The target is DNA-3-methyladenine glycosylase 1 from Microbulbifer, an enzyme of DNA repair. Our site is mostly helical, with many arginines among hydrophobic and acidic side chains.

Target sequence: MRSFDDIEAPVIERFGSRKALDAELAKPKSKAVLRKVPDDRWLSEASRAVMQAGFNWTVVRKKWSRIEEIFHGFDLHHCAFMPDEGLEDVMKQDGMIRHWAKTKAIRDNATFFFELSRSHNGLGNYFASWEPTSYVENLRALQKGGSRLGGRTGQIFLRRMGVDSPIFSPDMVLALVREGVVLKSPSSKKDLTAVQEALTQWQSESKRSLNEISQILAYSVG

Starting binder, a nanobody (VHH): QVQLVESGGGSVQAGGSLRLSCAASGYLLKRSAIAWFRQAPGKGDERVAVIFRRTGVANYADSVKGRFTISQDNAKNTVYLQMNSLKPEDTALYYCASGVDGGFDELFENWGQGTQVTVSS

Modelled complex:
């Protein structure tokens, strides 16, 4: 794989200068900001990402205020202890998106987040503990413990919340293949380990967040 | 909260041109990107163009490259999509959206209602 300076040089030229490119890049929130985010906001955004996956984003967004009411503001205790009968009742409410597996995933993710919150004294502390050098390990733990947070859905959730995270978009995957990191979209432990090693090396070279590395990789293909 | 209002849609013969406008009101972050998306019947959303508000840098889908031009008037908080050499497959509901990260469609969170473009063969 090339150095990150070599990868970003054409992107810098396209934007006119390093300063101009840097002004257009989204950055993660600080750890202090993440620690202050209440648990219900983490559950709400994870749930929204699950509902939007493979579906019309605008429909989900327009309904979200009502869905917040249906789920009692995504109070973590309320959602985590909702029985299947409660989920069936939710499915009948006006304004709900009628998708059983995704609705069940909200409760299952609430259960998972409840355990994380207890063991970390808040989800904000858990997500603020993520470091770029252990990103793939943390992503895999999120995917294994959660429901329907695999693939890009989990990464979209993380990026929307301001956690330092790439998105394995088609363009980023094309960049990873071009650089010889993987042969195809990473899914195996071996592939994800290779991706972690590449991200760690590029972060060390550039001093950039994973957010910024992901954006620059995507722009380098398009 | 940013509000986005599209205008300029309509019907046109193949080979014709239309100019869409996206007027923004309310708070608009200077780091925001503005994109035009389209939704054809039975298809998902396609981002056809994006402009990075601070630099004016633009990016285009391959399907519209060379035919569509995105531009902005920052004094009016308005983004334009000039659509030339229109084809029947350009028929869609067009809407603009704003986001803090122009590289990923899923990060455009503020969307307008849309304006219909219909291209007759």
């Amino acid at each position: 794989m090339r150095s990150f300076d070599d990868i970003e040089a054409p992107v810098i030229e396209r934007f006119g200068s390093r300063k101009a490119l840097d002004a257009e890049l989204a950055k993660p929130k600080s750890k202090a900001v993440l620690r202050k985010v209440p648990d219900d906001r983490w559950l709400s955004e994870a749930s929204r990402a699950v509902m939007q996956a493979g579906f019309n984003w605008t429909v989900v967004r327009k309904k979200w205020s009502r869905i917040e009411e249906i789920f009692h503001g995504f109070d973590l205790h309320h959602c985590a202890f909702m029985p299947d009968e409660g989920l069936e009742d939710v499915m009948k409410q006006d304004g709900m998106i009628r998708h059983w597996a995704k609705t069940k995933a909200i409760r299952d993710n609430a259960t998972f987040f409840f355990e994380l919150s207890r063991s970390h004294n808040g989800l904000g502390n858990y997500f603020a503990s993520w470091e770029p050098t252990s990103y793939v390990e943390n992503l895999r733990a999120l995917q294994k413990g959660g429901s329907r947070l695999g693939g890009r859905t989990g990464q979209i959730f993380l990026r929307r919340m301001g956690v330092d995270s790439p998105i394995f978009s088609p363009d980023m995957v094309l960049a990873l293949v071009r650089e010889g990191v993987v042969l195809k979209s990473p899914s195996s432990k071996k592939d994800l380990t290779a991706v972690q090693e590449a991200l760690t090396q590029w972060q060390s070279e550039s001093k950039r967040s994973l957010n910024e590395i992901s954006q620059i990789l995507a722009y380098s293909v398009g | 909260q940013v509000q986005l209002v599209e205008s300029g849609g309509g019907s046109v013969q193949a080979g014709g041109s239309l100019r869409l406008s996206c007027a923004a009101s309310g708070y608009l972050l200077k780091r925001s990107a503005i994109a035009w998306f389209r939704q054809a019947p039975g298809k998902g959303d396609e981002r056809v163009a994006v402009i990075f508000r601070r630099t004016g840098v633009a990016n285009y889908a391959d399907s519209v490259k060379g035919r569509f031009t995105i531009s902005q008037d920052n004094a009016k908080n308005t983004v334009y999509l000039q659509m030339n050499s229109l084809k029947p497959e350009d028929t869609a509901l067009y809407y603009c959206a704003s986001g803090v990260d122009g590289g990923f469609d899923e990060l455009f969170e503020n969307w307008g209602q849309g304006t219909q473009v219909t291209v007759s063969s």

Everything we say about structure and binding comes from computation, not measurement. Numbering runs sequentially along each chain rather than by an antibody scheme. Edits always belong to the binder, and each round is compared with the baseline, the best design so far.

## Round 1

Q: Do V57W, N59Q and D101T cost us any predicted binding? In CDR2, V57 rests on target F15 and N59 hydrogen-bonds to target R14. In CDR3, D101 touches target A26 and Q215 and forms a salt bridge with R159.

A: Yes, a great deal, and the baseline stays. No reliable pose emerges. Losing the salt bridge may matter, but we cannot separate the edits.

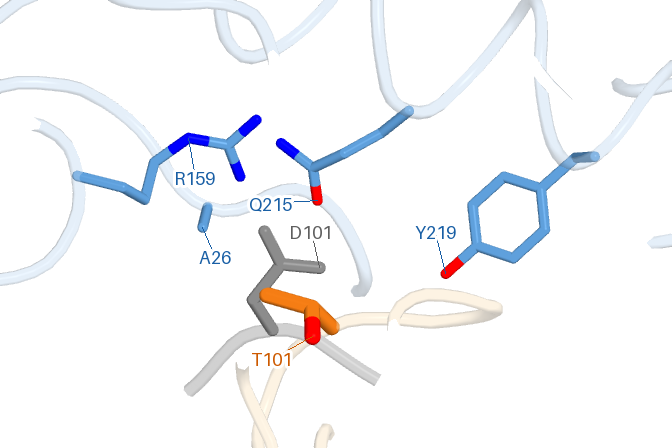
D101T near target A26, R159 and Q215, with the old side chain gray, the new one orange and target residues blue. In every panel, a dashed line is a polar contact in that particular model; the text counts only contacts that most of the models share.

## Round 2

Q: What does F104D do to predicted affinity? In CDR3, F104 lies against target R159, I167, S169, S214, Q215 and A218.

A: It lowers it, so we discard the variant. The aspartate pairs with target R152 and still touches I167, which apparently does not repay the ring's lost packing.

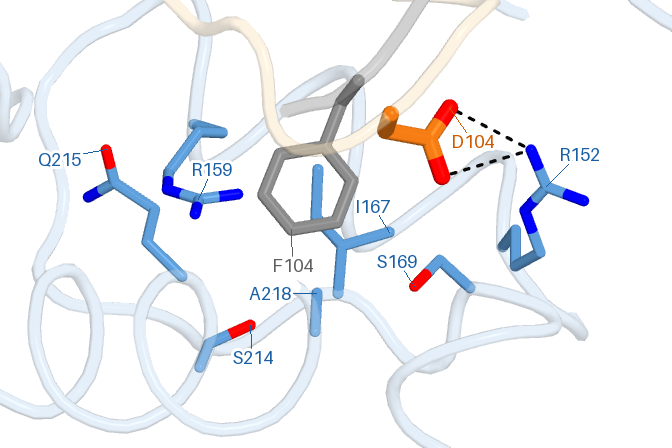
F104D among target R152, R159, I167 and Q215.

## Round 3

Q: What would you anticipate from T55S, D101S and L107K? T55 touches target A20 and hydrogen-bonds to E24, D101 pairs with target R159, and L107 leans on target R159 and I167.

A: Predicted binding declines, and we keep the baseline. The pose is uncertain, though a lysine beside target R159 could be repelled.

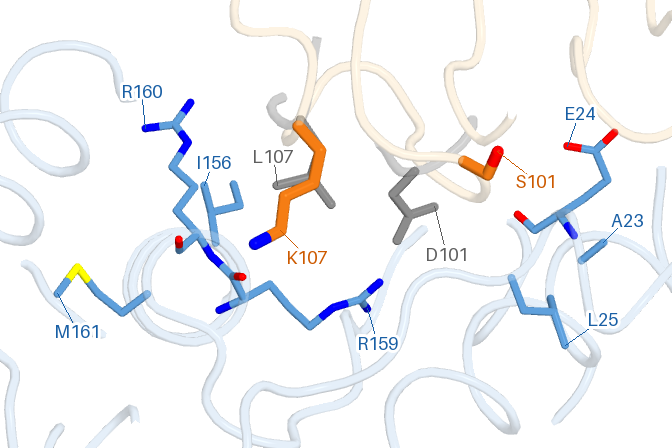
D101S and L107K laid onto the baseline's pose, near target I156, R159 and R160.

## Round 4

Q: Does A58T cost us anything in modelled binding? A58, in CDR2, only grazes target R14.

A: Yes, the prediction worsens, so alanine stays. The threonine gains a backbone hydrogen bond to target R14, which leaves the decline unexplained.

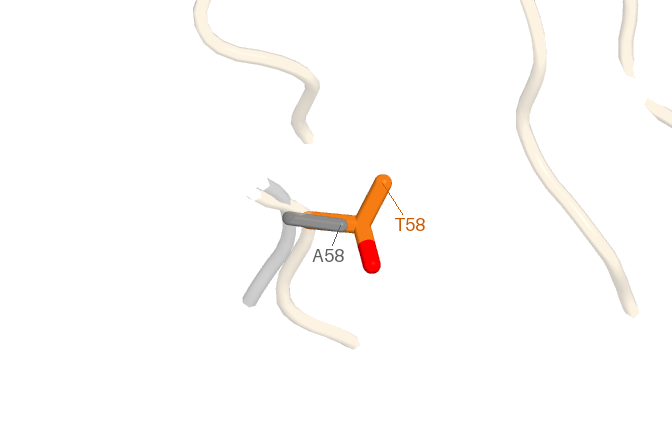
A58T, with no target residue close enough to draw.

## Round 5

Q: What do D101E, L107S and E109D do to computed affinity? D101 and L107 both meet target R159, while E109 forms salt bridges with target R48 and R160.

A: They lower it sharply and are dropped. The binder finds no convincing placement. Both acids keep their charge, so side-chain reach or the lost leucine may be responsible.

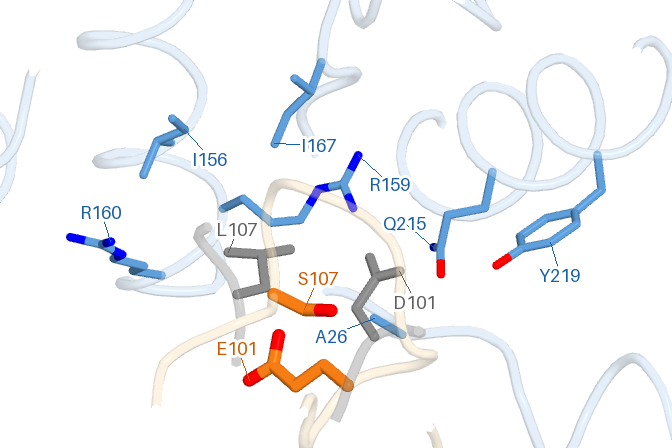
D101E and L107S near target R159, I167 and Q215.

## Round 6

Q: If you tried F52K, E106D and L107E, what would you expect? F52 nestles against target F15, E24 and Y219. E106 touches target W57 and I156 and pairs with R152, and L107 meets target R159 and I167.

A: A steep decline in predicted binding, leaving the baseline unchanged. Without a trustworthy pose, we can only suspect that charges suit the two hydrophobic positions poorly.

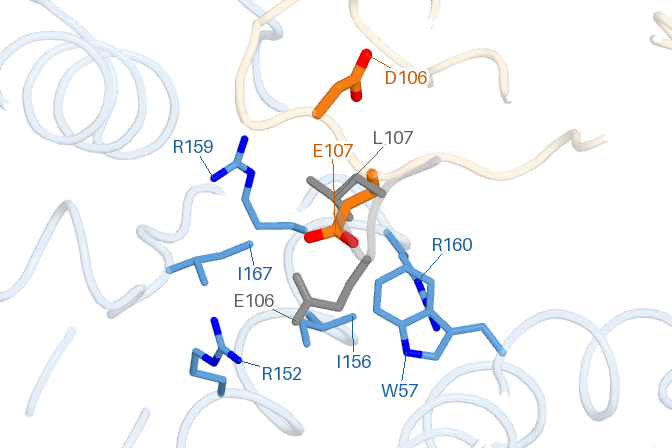
L107E and E106D laid onto the baseline's pose, near target W57, R152 and R159.

## Round 7

Q: Do S32K, G103S and F104D cost us predicted binding? S32, in CDR1, has no steady contact. The G103 backbone hydrogen-bonds to target Y219, and F104 covers the patch around target I167.

A: No, predicted binding improves, and all three enter the baseline. S103 fits against target Q215 and Y219, and binder G102 now makes a backbone bond to that tyrosine. D104 pairs with target R152 and touches I167 and S169, while K32 has no steady partner. F104D alone is harmful, so its companions change the result, perhaps because serine restores some packing at target Q215.

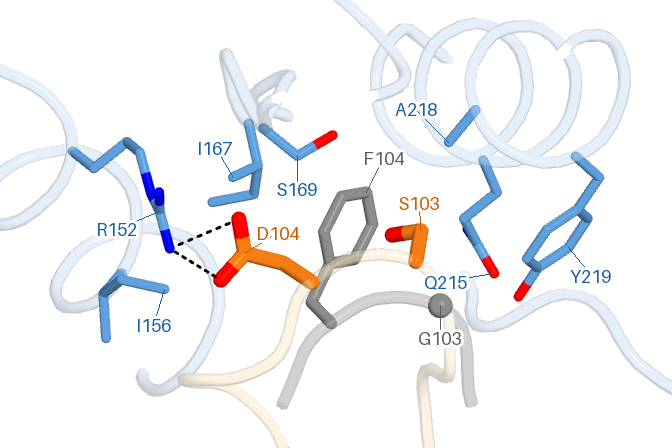
F104D and G103S near target R152, I167, Q215 and Y219.

## Round 8

Q: What do F52S, G102L and D104G do to modelled affinity? F52 and G102 both engage target Y219, and D104 pairs with target R152.

A: It falls a long way, and we keep none of them. No dependable pose appears. Removing an aromatic ring and a salt bridge could hurt, as could crowding the glycine position.

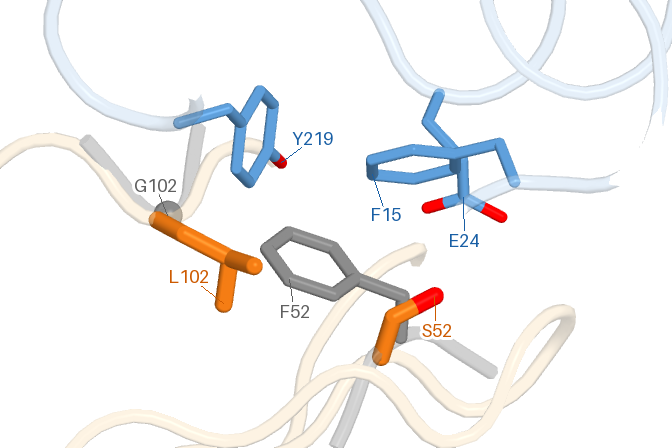
F52S and G102L near target F15, E24 and Y219.

## Round 9

Q: What outcome would you anticipate for E106A? E106 pairs with target R152, touches W57 and I156, and makes a backbone hydrogen bond to R160.

A: An improvement in predicted binding, so E106A joins the baseline. Alanine keeps the packing and backbone bond, and binder S103 gains a hydrogen bond to target R159. Framework W111 trades contact with target W57 for R61. With D104 already meeting target R152, a second acid may be redundant.

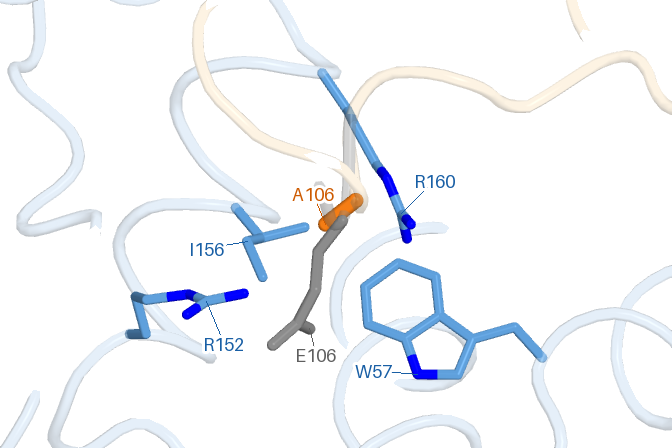
E106A among target W57, R152, I156 and R160.

## Round 10

Q: Do D104W, F108E and E109Y cost us computed binding? D104 pairs with target R152, and F108 has no steady contact. E109 bridges target R48 and R160, although close to the like-charged E45.

A: Yes, heavily, and the baseline stands. The pose is unresolved, but trading two arginine partners for bulky rings is a plausible cause.

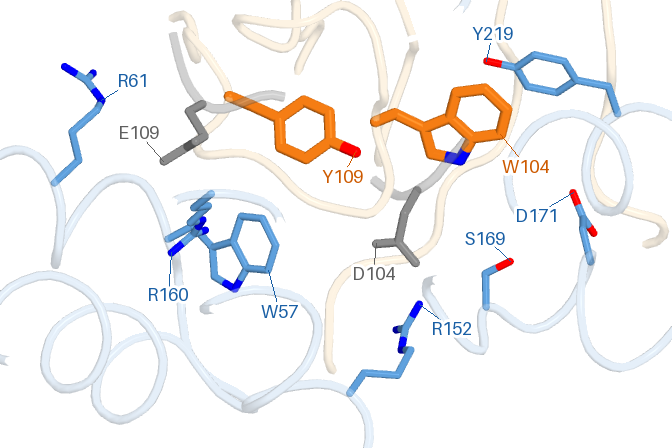
D104W and E109Y near target W57, R152 and R160.

## Round 11

Q: What do N59S, D101F and E109V do to predicted affinity? N59 now just brushes target R14 and G222, while the two acids pair with target R159, R48 and R160.

A: They lower it greatly and are set aside. F101 touches only target A26, V109 has no steady partner, and S59 skims target R14. The pose shifts, and CDR2 loses backbone bonds to target E24, suggesting that the salt bridges help position the whole binder.

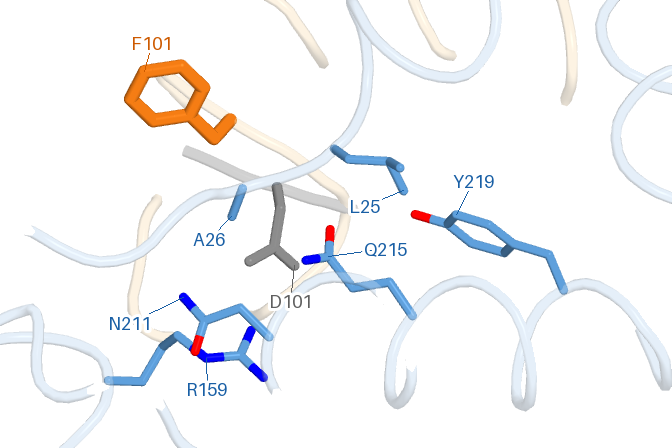
D101F near target A26, R159 and Q215.

## Round 12

Q: If you tried R31V, what would you expect? R31, in CDR1, makes no lasting contact with the target.

A: Predicted binding improves, and we carry R31V forward. Valine makes no lasting contact either, but binder S103 gains a backbone hydrogen bond to target Y219. The effect may be indirect, through loop shape or reduced positive charge; the contacts do not settle it.

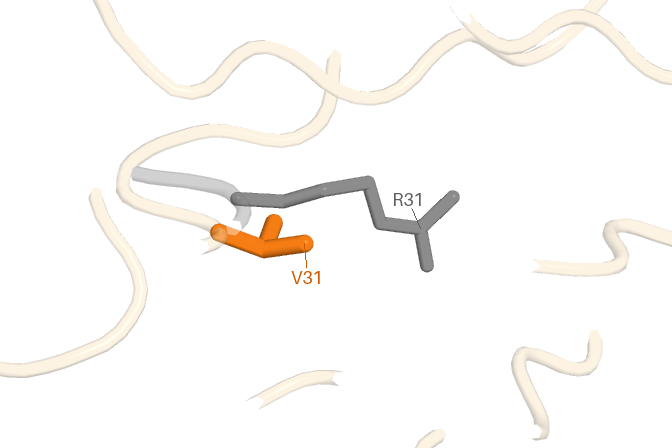
R31V, with no target residue near enough to show.

## Round 13

Q: Do F52Q, D105S and E109R cost us modelled binding? F52 sits against target F15, E24 and Y219, D105 grazes target W57, and E109 bridges target R48 and R160.

A: Yes, the predicted loss is large, and the baseline holds. No clear pose forms. An arginine facing arginines is a likely burden, though losing F52 may also count.

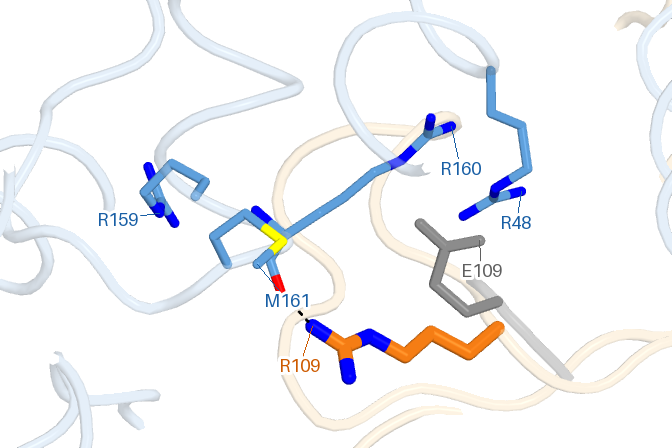
E109R near target R48, R159 and R160.

## Round 14

Q: What do R54F, S103N and D104G do to computed affinity? R54 lies along target A23 and E24, S103 meets target Q215 and Y219, and D104 pairs with target R152.

A: It drops steeply, so we retain the baseline. The binder cannot be placed with confidence, possibly because both CDR2 and CDR3 are disturbed.

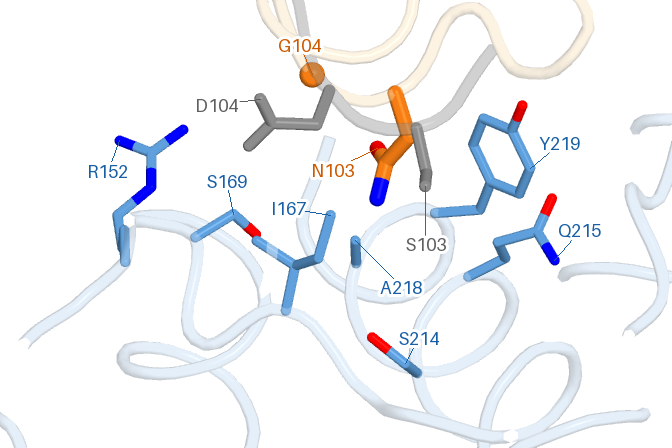
S103N and D104G near target R152, Q215 and Y219.

## Round 15

Q: What would you anticipate from N59W, V100D and D101H? N59 hydrogen-bonds to target R14, V100 brushes target A26, and D101 pairs with target R159.

A: A large decline in predicted binding, and nothing is kept. W59 rests on target R14 and G222, D100 has no steady partner, and H101 touches only target A26. Binder K32 and R54 also lose contacts with target E24. The missing salt bridge is again a suspect.

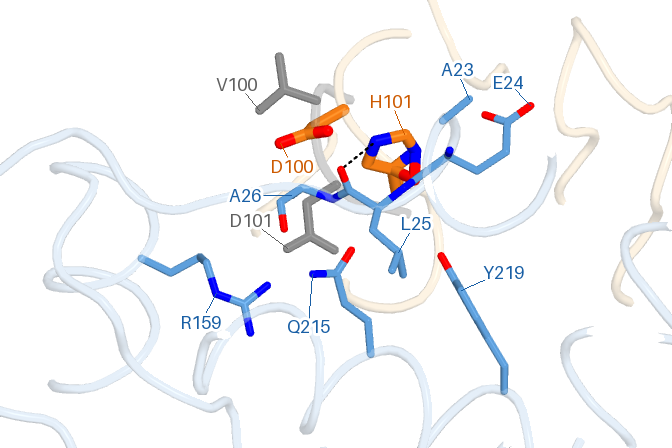
D101H and V100D near target E24, A26 and R159.

## Round 16

Q: Do K32V, S103V and D104Y cost us predicted binding? K32 now hydrogen-bonds to the backbone of target A23 and touches E24. S103 engages target Q215 and Y219, and D104 pairs with target R152.

A: Yes, a lot, so the baseline remains. Both valines keep packing contacts, and Y104 meets target R159, I167 and S169 and hydrogen-bonds to S214. Those gains seem not to cover the lost salt bridge and the lost bonds to target A23 and Y219.

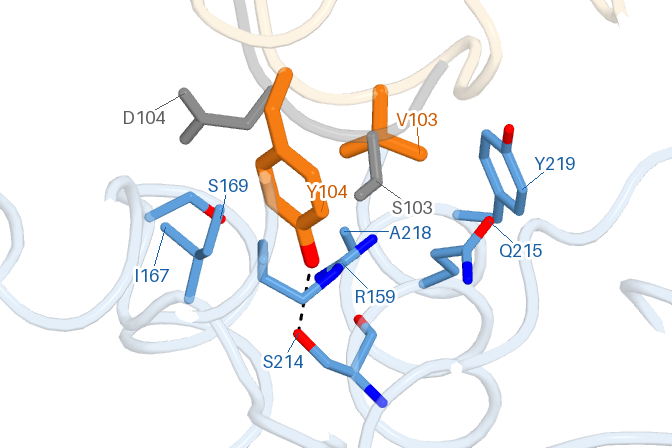
D104Y and S103V near target R159, S214 and Y219.

## Round 17

Q: What does L107I do to modelled affinity? L107 rests against target R159.

A: It lowers it sharply, and leucine stays. Isoleucine touches target I167 instead, and binder S103 loses its backbone bond to target Y219. Branching nearer the backbone may distort the loop.

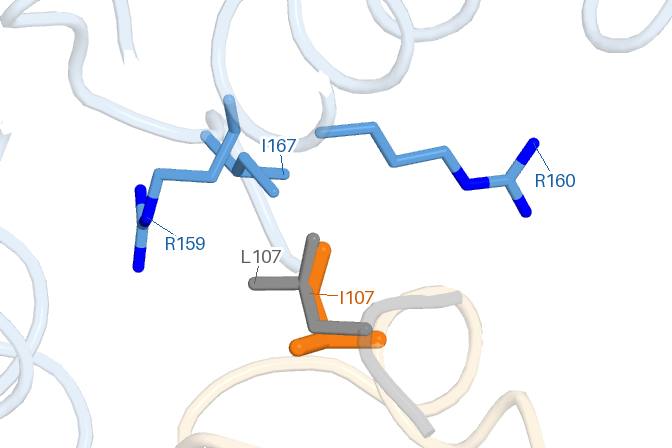
L107I near target R159, R160 and I167.

## What the target wants

The best design is the baseline from round 12, carrying R31V, S32K, G103S, F104D and E106A. It is predicted to bind far better than the start, with a confidently modelled interface.

Final sequence: QVQLVESGGGSVQAGGSLRLSCAASGYLLKVKAIAWFRQAPGKGDERVAVIFRRTGVANYADSVKGRFTISQDNAKNTVYLQMNSLKPEDTALYYCASGVDGSDDALFENWGQGTQVTVSS

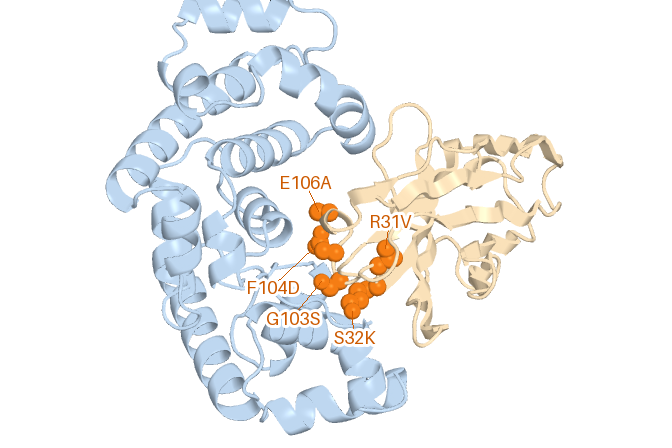
The final complex, with the target pale blue, the binder pale orange and side chains changed from the start as orange spheres.

The predictions favor CDR3 acids facing target arginines: D101 for R159, D104 for R152, and E109 for R48 and R160. D104 is favored only in company, arriving with K32 and S103, and with it present, alanine suits position 106 better than glutamate. They also favor small G102 and S103 beside target Y219, and leucine at 107.

In CDR2, the favored design keeps aromatic F52 against target F15 and Y219, with R54 and T55 hydrogen-bonded to target E24 and N59 to target R14. In CDR1, K32 reaches target A23, and valine is preferred to arginine at 31.

The predictions argue against threonine at binder position 58 and isoleucine at 107. They also discourage replacing F52 or the three paired acids, although that evidence comes from combined edits.